The starting design is a 116-residue nanobody that sits against a largely helical patch of its target, a YdhG-like domain-containing protein from Chloroflexota.

Target sequence: MRESHFLASAEVDRYLAFAPGPLKEIALELRNMVASVCPEATERILWGGLSYHNSRHGGPVKGAICQIELRRDHVRLSFIHGVRLMDRTSLLGGDRLSKRFLVLKSIEAAPWGEIRQLIEEAARLDPSTLTPLFHGKG

Starting nanobody: EVQLVESGGGLVQAGGSLGLSCSASGLSIDYMVLGWYRQAPGKQREFVARILPFGTTKYADTVKGRFTISRDNAKNTVYLQMNSLKPEDTAVYYCSSRKSADRLYWGQGTLVTVSS

Predicted complex (target, then binder):
Amino acid sequence: MRESHFLASAEVDRYLAFAPGPLKEIALELRNMVASVCPEATERILWGGLSYHNSRHGGPVKGAICQIELRRDHVRLSFIHGVRLMDRTSLLGGDRLSKRFLVLKSIEAAPWGEIRQLIEEAARLDPSTLTPLFHGKG
Amino acid sequence: EVQLVESGGGLVQAGGSLGLSCSASGLSIDYMVLGWYRQAPGKQREFVARILPFGTTKYADTVKGRFTISRDNAKNTVYLQMNSLKPEDTAVYYCSSRKSADRLYWGQGTLVTVSS
């Protein structure tokens, strides 16, 4: 893979320009993790965050891997298909049908090894092979 | 059993250099935050340096420009290169490895003595 589908550093820097320094550092380390685990990922700024998808599996929702979202006092790492992930240490929160997330407040305390595993598993999810989720409208 | 073992401590003259290493066993340092701390006699343990999984570093103000932390994941080892040493750098140096908020591992320490 010779060509990156990641945004130019200047564009990411502009997106992060007003983040508090500690949160910016967390976001950049998460970005480094995604780039390491999923070098083929497409990175875009969507829904107020850094969104990653595998274009071989579809667009930013269908082929979603993860999203890095800045909040006032923490960073979220979210997974649109989070219900499908093996969350061995119960790190993920969320009550939506499929989406799950992890809250990060300290770069030193973050469980980077488990984060890597979640991103890797999310990158391997092929939506064409997933069992449909059932939900009642009501 | 997780063990962190420091080596490289010793006696060195002021202005000299010394390299410390810390070898981990029983765990992989991949994706861990690694650090060096030090404790002089009668003082609290203080932060020296830390390095993130992808290499970003942070240093205490008292050692910036003189000390360099690095990691070699293939050798499961973290390093501290100490240059321009001063007598006030005399301490027992400890390495650390953090897996998560509640899983922090320490070495037993290596003594560095800097003579005038």

Residues are numbered sequentially along each chain, without an antibody numbering scheme. In the binder's CDR2, R50 forms salt bridges with target E25 and E108, while L52, P53 and F54 cover a surface made of target E29, N32, M33, S36, I107 and W112. From CDR1, Y31 lies against target M33, W112, G113 and R116, and V33 meets target E108. CDR3 touches target A109 and P111. All structures here are computed, and each outcome comes from comparing the scores of predicted interfaces, with nothing measured. Each mutant is made from the best binder so far, called the parent, and is compared with it.

F54Y lowers predicted affinity. The tyrosine keeps the phenylalanine's packing and adds hydrogen bonds to target R116 and, through its backbone, N32. Elsewhere, binder R50 and T56 gain contacts while Y31, V33 and R98 lose some. Those losses may outweigh the gains in this parent.

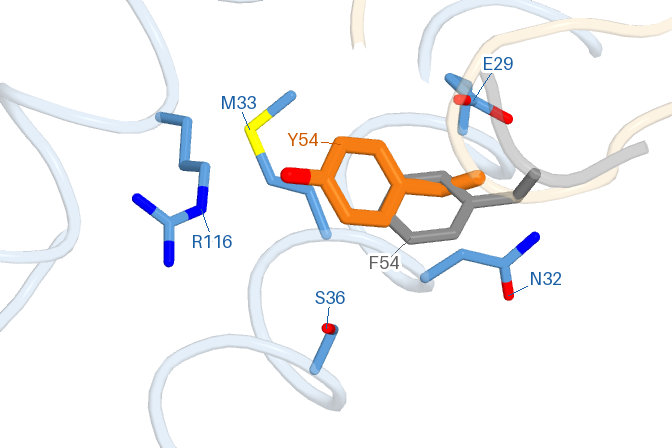
F54Y, with the old side chain in gray, the new one in orange, and target E29, N32, M33, S36 and R116 in blue. Each close-up shows one of several predicted models, with close polar atoms joined by dashes; the text goes by what most predictions agree on, which may be fewer bonds.

Y31T/R50K is far inferior by the score. The substitutions remove an aromatic ring from beside target W112 and replace the arginine that bridges target E25 and E108. The mutant cannot be placed reliably, so there are no new contacts to interpret, and neither change can be blamed alone.

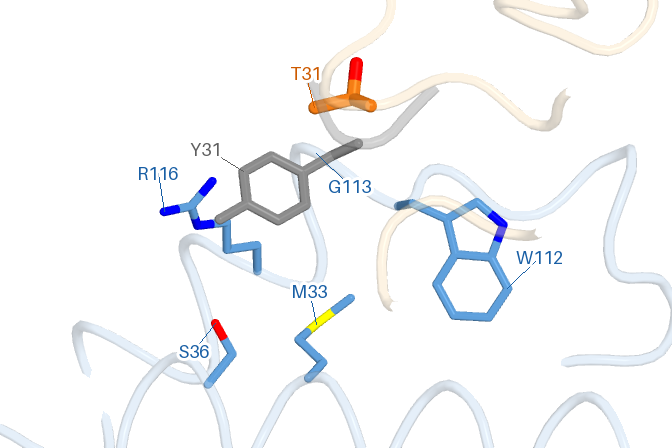
Y31T beside target M33, S36, W112, G113 and R116.

With Y31F/L52A, the modelled interaction gets stronger. F31, lacking the hydroxyl, stays on target W112, G113 and R116 but leaves M33, and the small A52 still reaches target E29 and I107. Binder V33 and R50 now meet target I107, and the F54 backbone bonds to target N32, although CDR3 loses contacts with target A109. Less bulk may let the loops settle closer, but the two substitutions are not tested apart. This mutant becomes the parent.

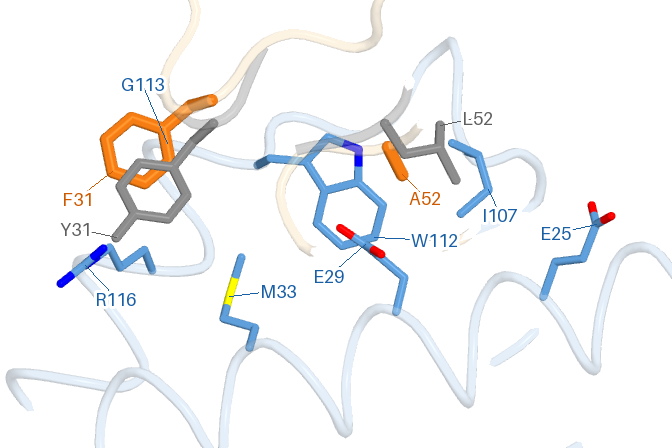
Y31F/L52A among target E25, E29, M33, I107, W112, G113 and R116.

Predicted affinity is lower for F31G/F54L. Glycine only grazes target W112, where the ring of F31 had packed, and L54 gives up packing on target E29 and S36 along with the backbone bond to N32. Lost aromatic surface is a likely cause, though the share of each position is unknown.

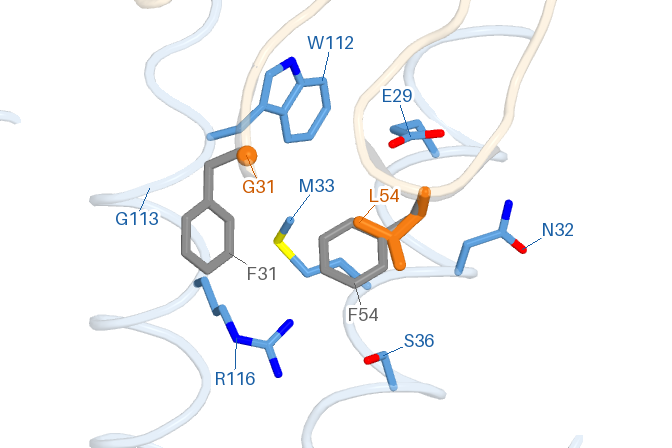
F31G/F54L with target E29, N32, M33, S36, W112, G113 and R116.

P53V weakens the modelled interaction. Valine still rests on target W112 and adds a backbone hydrogen bond to target E29. However, binder F54 loses its backbone bond to target N32, and binder G55 and T56 lose theirs to E29. Proline restricts backbone rotation, so it may hold CDR2 in the shape that lines these bonds up.

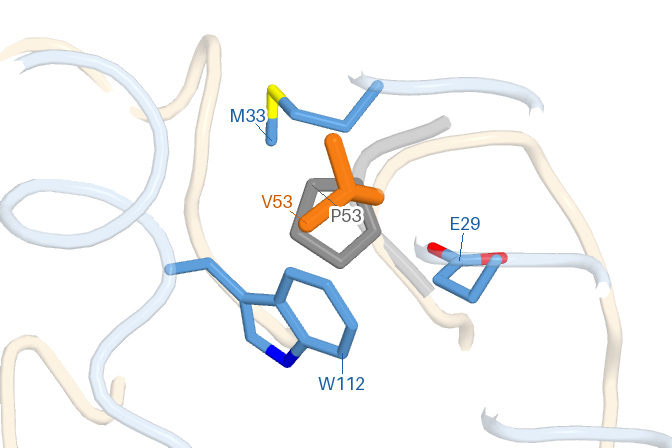
P53V next to target E29, M33 and W112.

V33P is inferior to the parent by the score. The valine packs against target I107 and E108, whereas the proline meets W112 and the nanobody shifts on the target. Binder F31 comes away from target W112 and G113. At this position, proline's constraint probably distorts the way CDR1 sits.

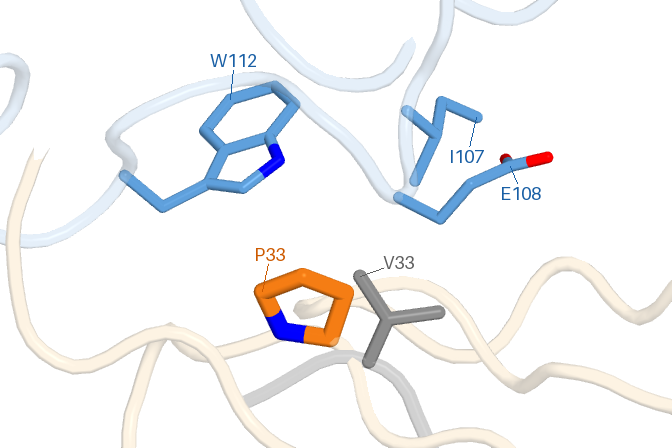
V33P with target I107, E108 and W112.

For F54V, predicted affinity is much lower. Valine still touches target E29, N32 and M33, but it no longer reaches S36 or makes the backbone bond to N32. Binder G55 also loses its bond to target E29. A short side chain that branches near the backbone seems unable to cover this stretch of helix as a ring does.

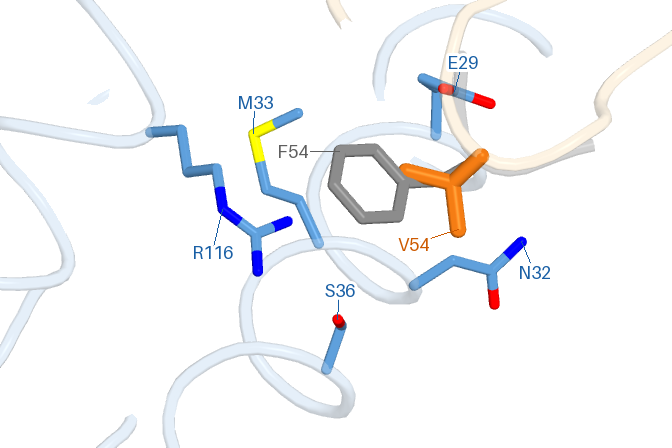
F54V alongside target E29, N32, M33, S36 and R116.

A52L/R98N makes the modelled interaction much weaker. Leucine contacts target E29 and I107 just as alanine does, but binder V33 and R50 lose I107. N98 trades the arginine's packing on target E108 for a hydrogen bond to that residue's backbone. The returning leucine may prop the interface open, although the asparagine could also contribute.

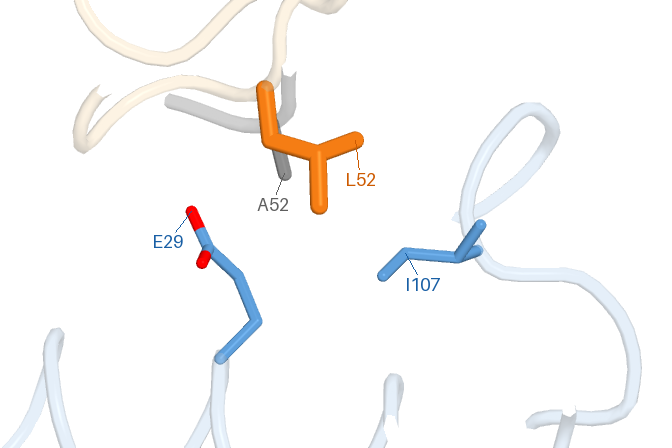
A52L with target E29 and I107.

G55K leaves predicted affinity essentially unchanged. The glycine's backbone bond to target E29 goes, and the lysine merely brushes that glutamate without forming a salt bridge. Placing opposite charges near each other does not guarantee a gain, and the parent keeps G55.

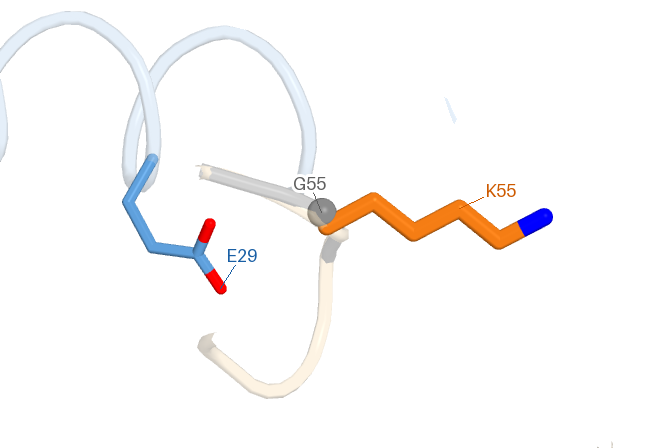
G55K near target E29.

R103L is level with the parent by the score. Neither arginine nor leucine makes a lasting contact with the target from this CDR3 position, which probably explains why removing the charge matters so little. The substitution is not carried forward.

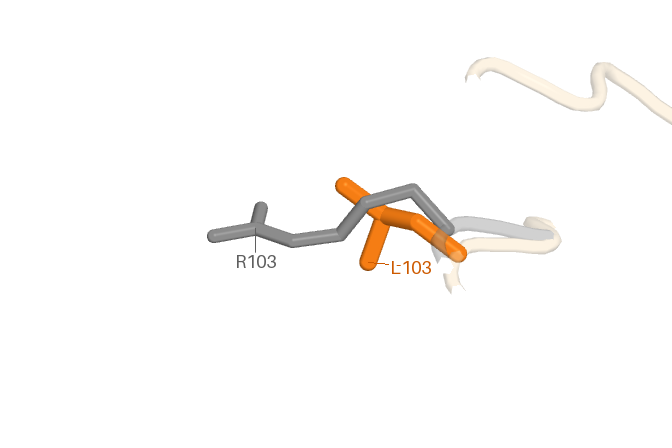
R103L, with no target residue close enough to be drawn.

With A101M, the modelled interaction stays about as strong. Both side chains lie against target A109, and the longer methionine finds no additional partner. The parent retains alanine.

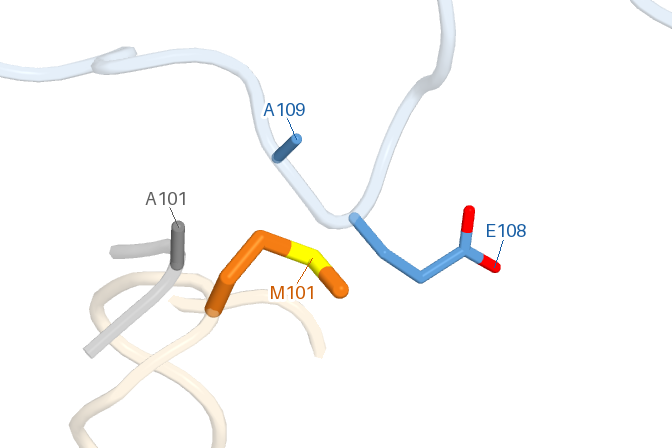
A101M beside target E108 and A109.

T56I raises predicted affinity. Threonine packs against target E25 and E29 and hydrogen-bonds to E29 through both its side chain and its backbone. Isoleucine gives up the hydroxyl's bonds, keeps the rest and extends to target L28. The added hydrophobic contact plausibly outweighs polar bonds that water can also supply. I56 joins F31 and A52 in the parent.

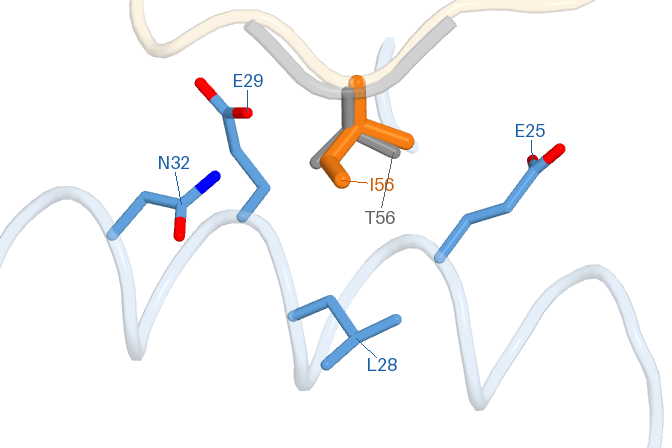
T56I against target E25, L28, E29 and N32.

F54Y, made on this parent, is superior by the score. The ring stays on target N32, M33 and S36, and the backbone bonds to E29 and N32 persist. Packing on target E29 is lost, but the hydroxyl bonds to target R116. The same substitution made that bond in the starting design and still lowered predicted affinity. This time no contacts are lost elsewhere, which suggests that the intervening substitutions let the interface accommodate tyrosine. Y54 is carried forward.

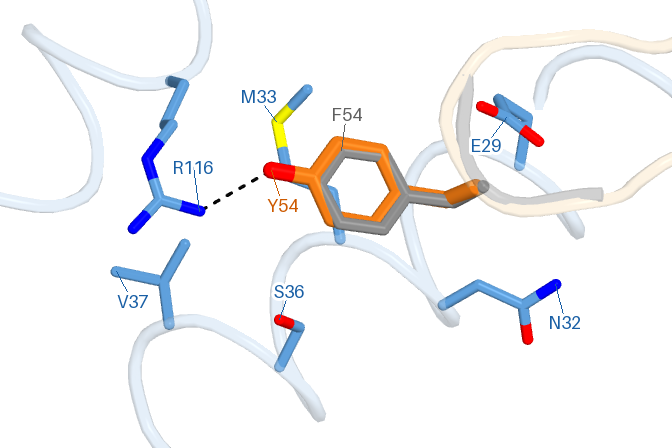
F54Y among target E29, N32, M33, S36, V37 and R116.

The modelled interaction gets far weaker with R50A. Alanine has no stable contact with the target, so the arginine's salt bridges to E25 and E108 and its packing on I107 disappear. Binder F31 also loses target W112. Binder K58 picks up a salt bridge to target E108, but this apparently cannot replace an arginine spanning both glutamates.

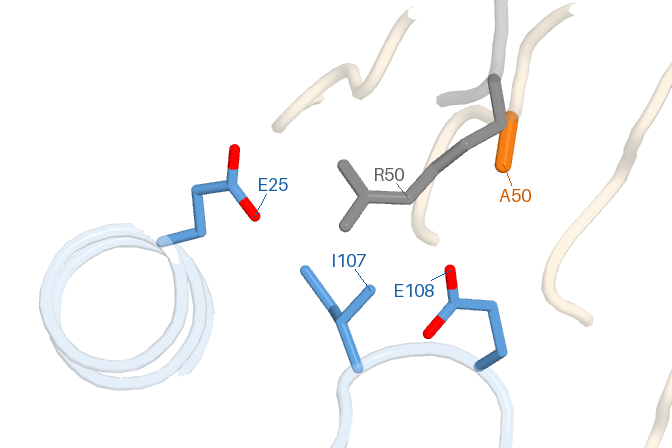
R50A with target E25, I107 and E108.

S100R gives much lower predicted affinity. Serine hardly touches target E108, while arginine forms a salt bridge with target E114. Elsewhere, binder R50 gains packing on target E108 and binder V33 loses target I107. These contacts do not explain so large a drop.

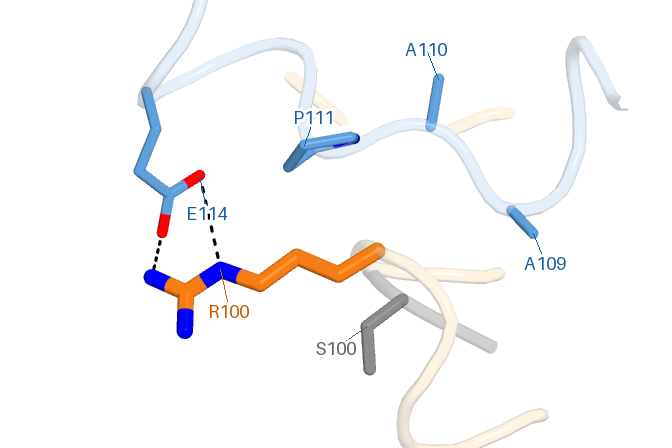
S100R near target A109, A110, P111 and E114.

By the score, A52T is inferior. Threonine keeps the packing on target E29 and I107 and adds a hydrogen bond to E29. Yet binder V33 and R50 lose target I107, and the Y54 backbone loses its bond to target N32. The same I107 contacts are missing in the starting design and in A52L/R98N, which suggests that bulk at binder position 52 holds its neighbours off the target.

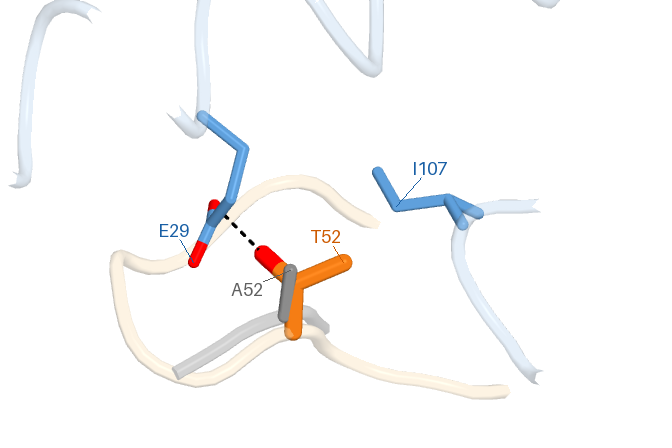
A52T beside target E29 and I107.

R50Y greatly weakens the modelled interaction. Tyrosine packs against target I107 and E108 but cannot form the arginine's salt bridges, and binder F31 again loses target W112. Taken with R50A, this implies that filling the space is insufficient and that the acidic pair favors a positive charge.

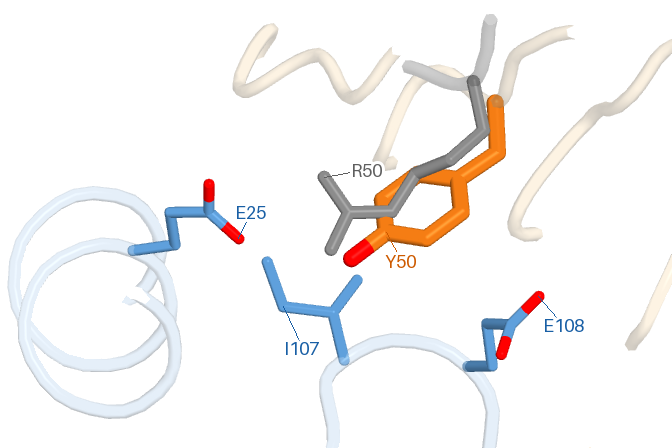
R50Y alongside target E25, I107 and E108.

The best design overall is Y31F/L52A/F54Y/T56I. Its predicted affinity is far higher than that of the starting nanobody, and its interface is modelled with confidence.

Final nanobody: EVQLVESGGGLVQAGGSLGLSCSASGLSIDFMVLGWYRQAPGKQREFVARIAPYGITKYADTVKGRFTISRDNAKNTVYLQMNSLKPEDTAVYYCSSRKSADRLYWGQGTLVTVSS

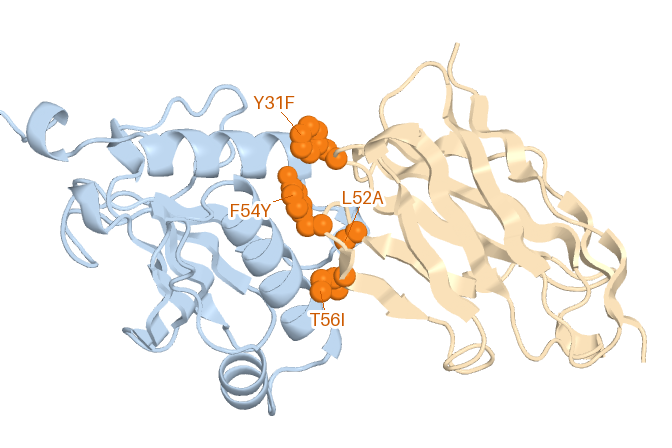
The whole final complex, with the target in pale blue, the binder in pale orange, and the side chains that differ from the start as orange spheres.

Against this target, the predictions favor an interface carried mainly by CDR2. Binder position 50 does best as an arginine bridging target E25 and E108, followed by a small alanine at 52 and a proline at 53 that appears to shape the loop for backbone bonds to target E29 and N32. Position 54 favors an aromatic ring over target N32, M33 and S36, with tyrosine preferred in the design that already has F31, A52 and I56. At 56, hydrophobic isoleucine usefully reaches target L28. CDR1 supports this arrangement with an aromatic residue at 31 on target W112 and a valine at 33 on target I107 and E108.

The predictions disfavor removing the charge at binder position 50, adding bulk at 52, shrinking the aromatic side chains, and placing proline at 33 or arginine at 100. The substitutions tried at 55, 101 and 103 make little difference. A new hydrogen bond or salt bridge is not favored for its own sake, and should be weighed against the packing and backbone bonds that its neighbours lose.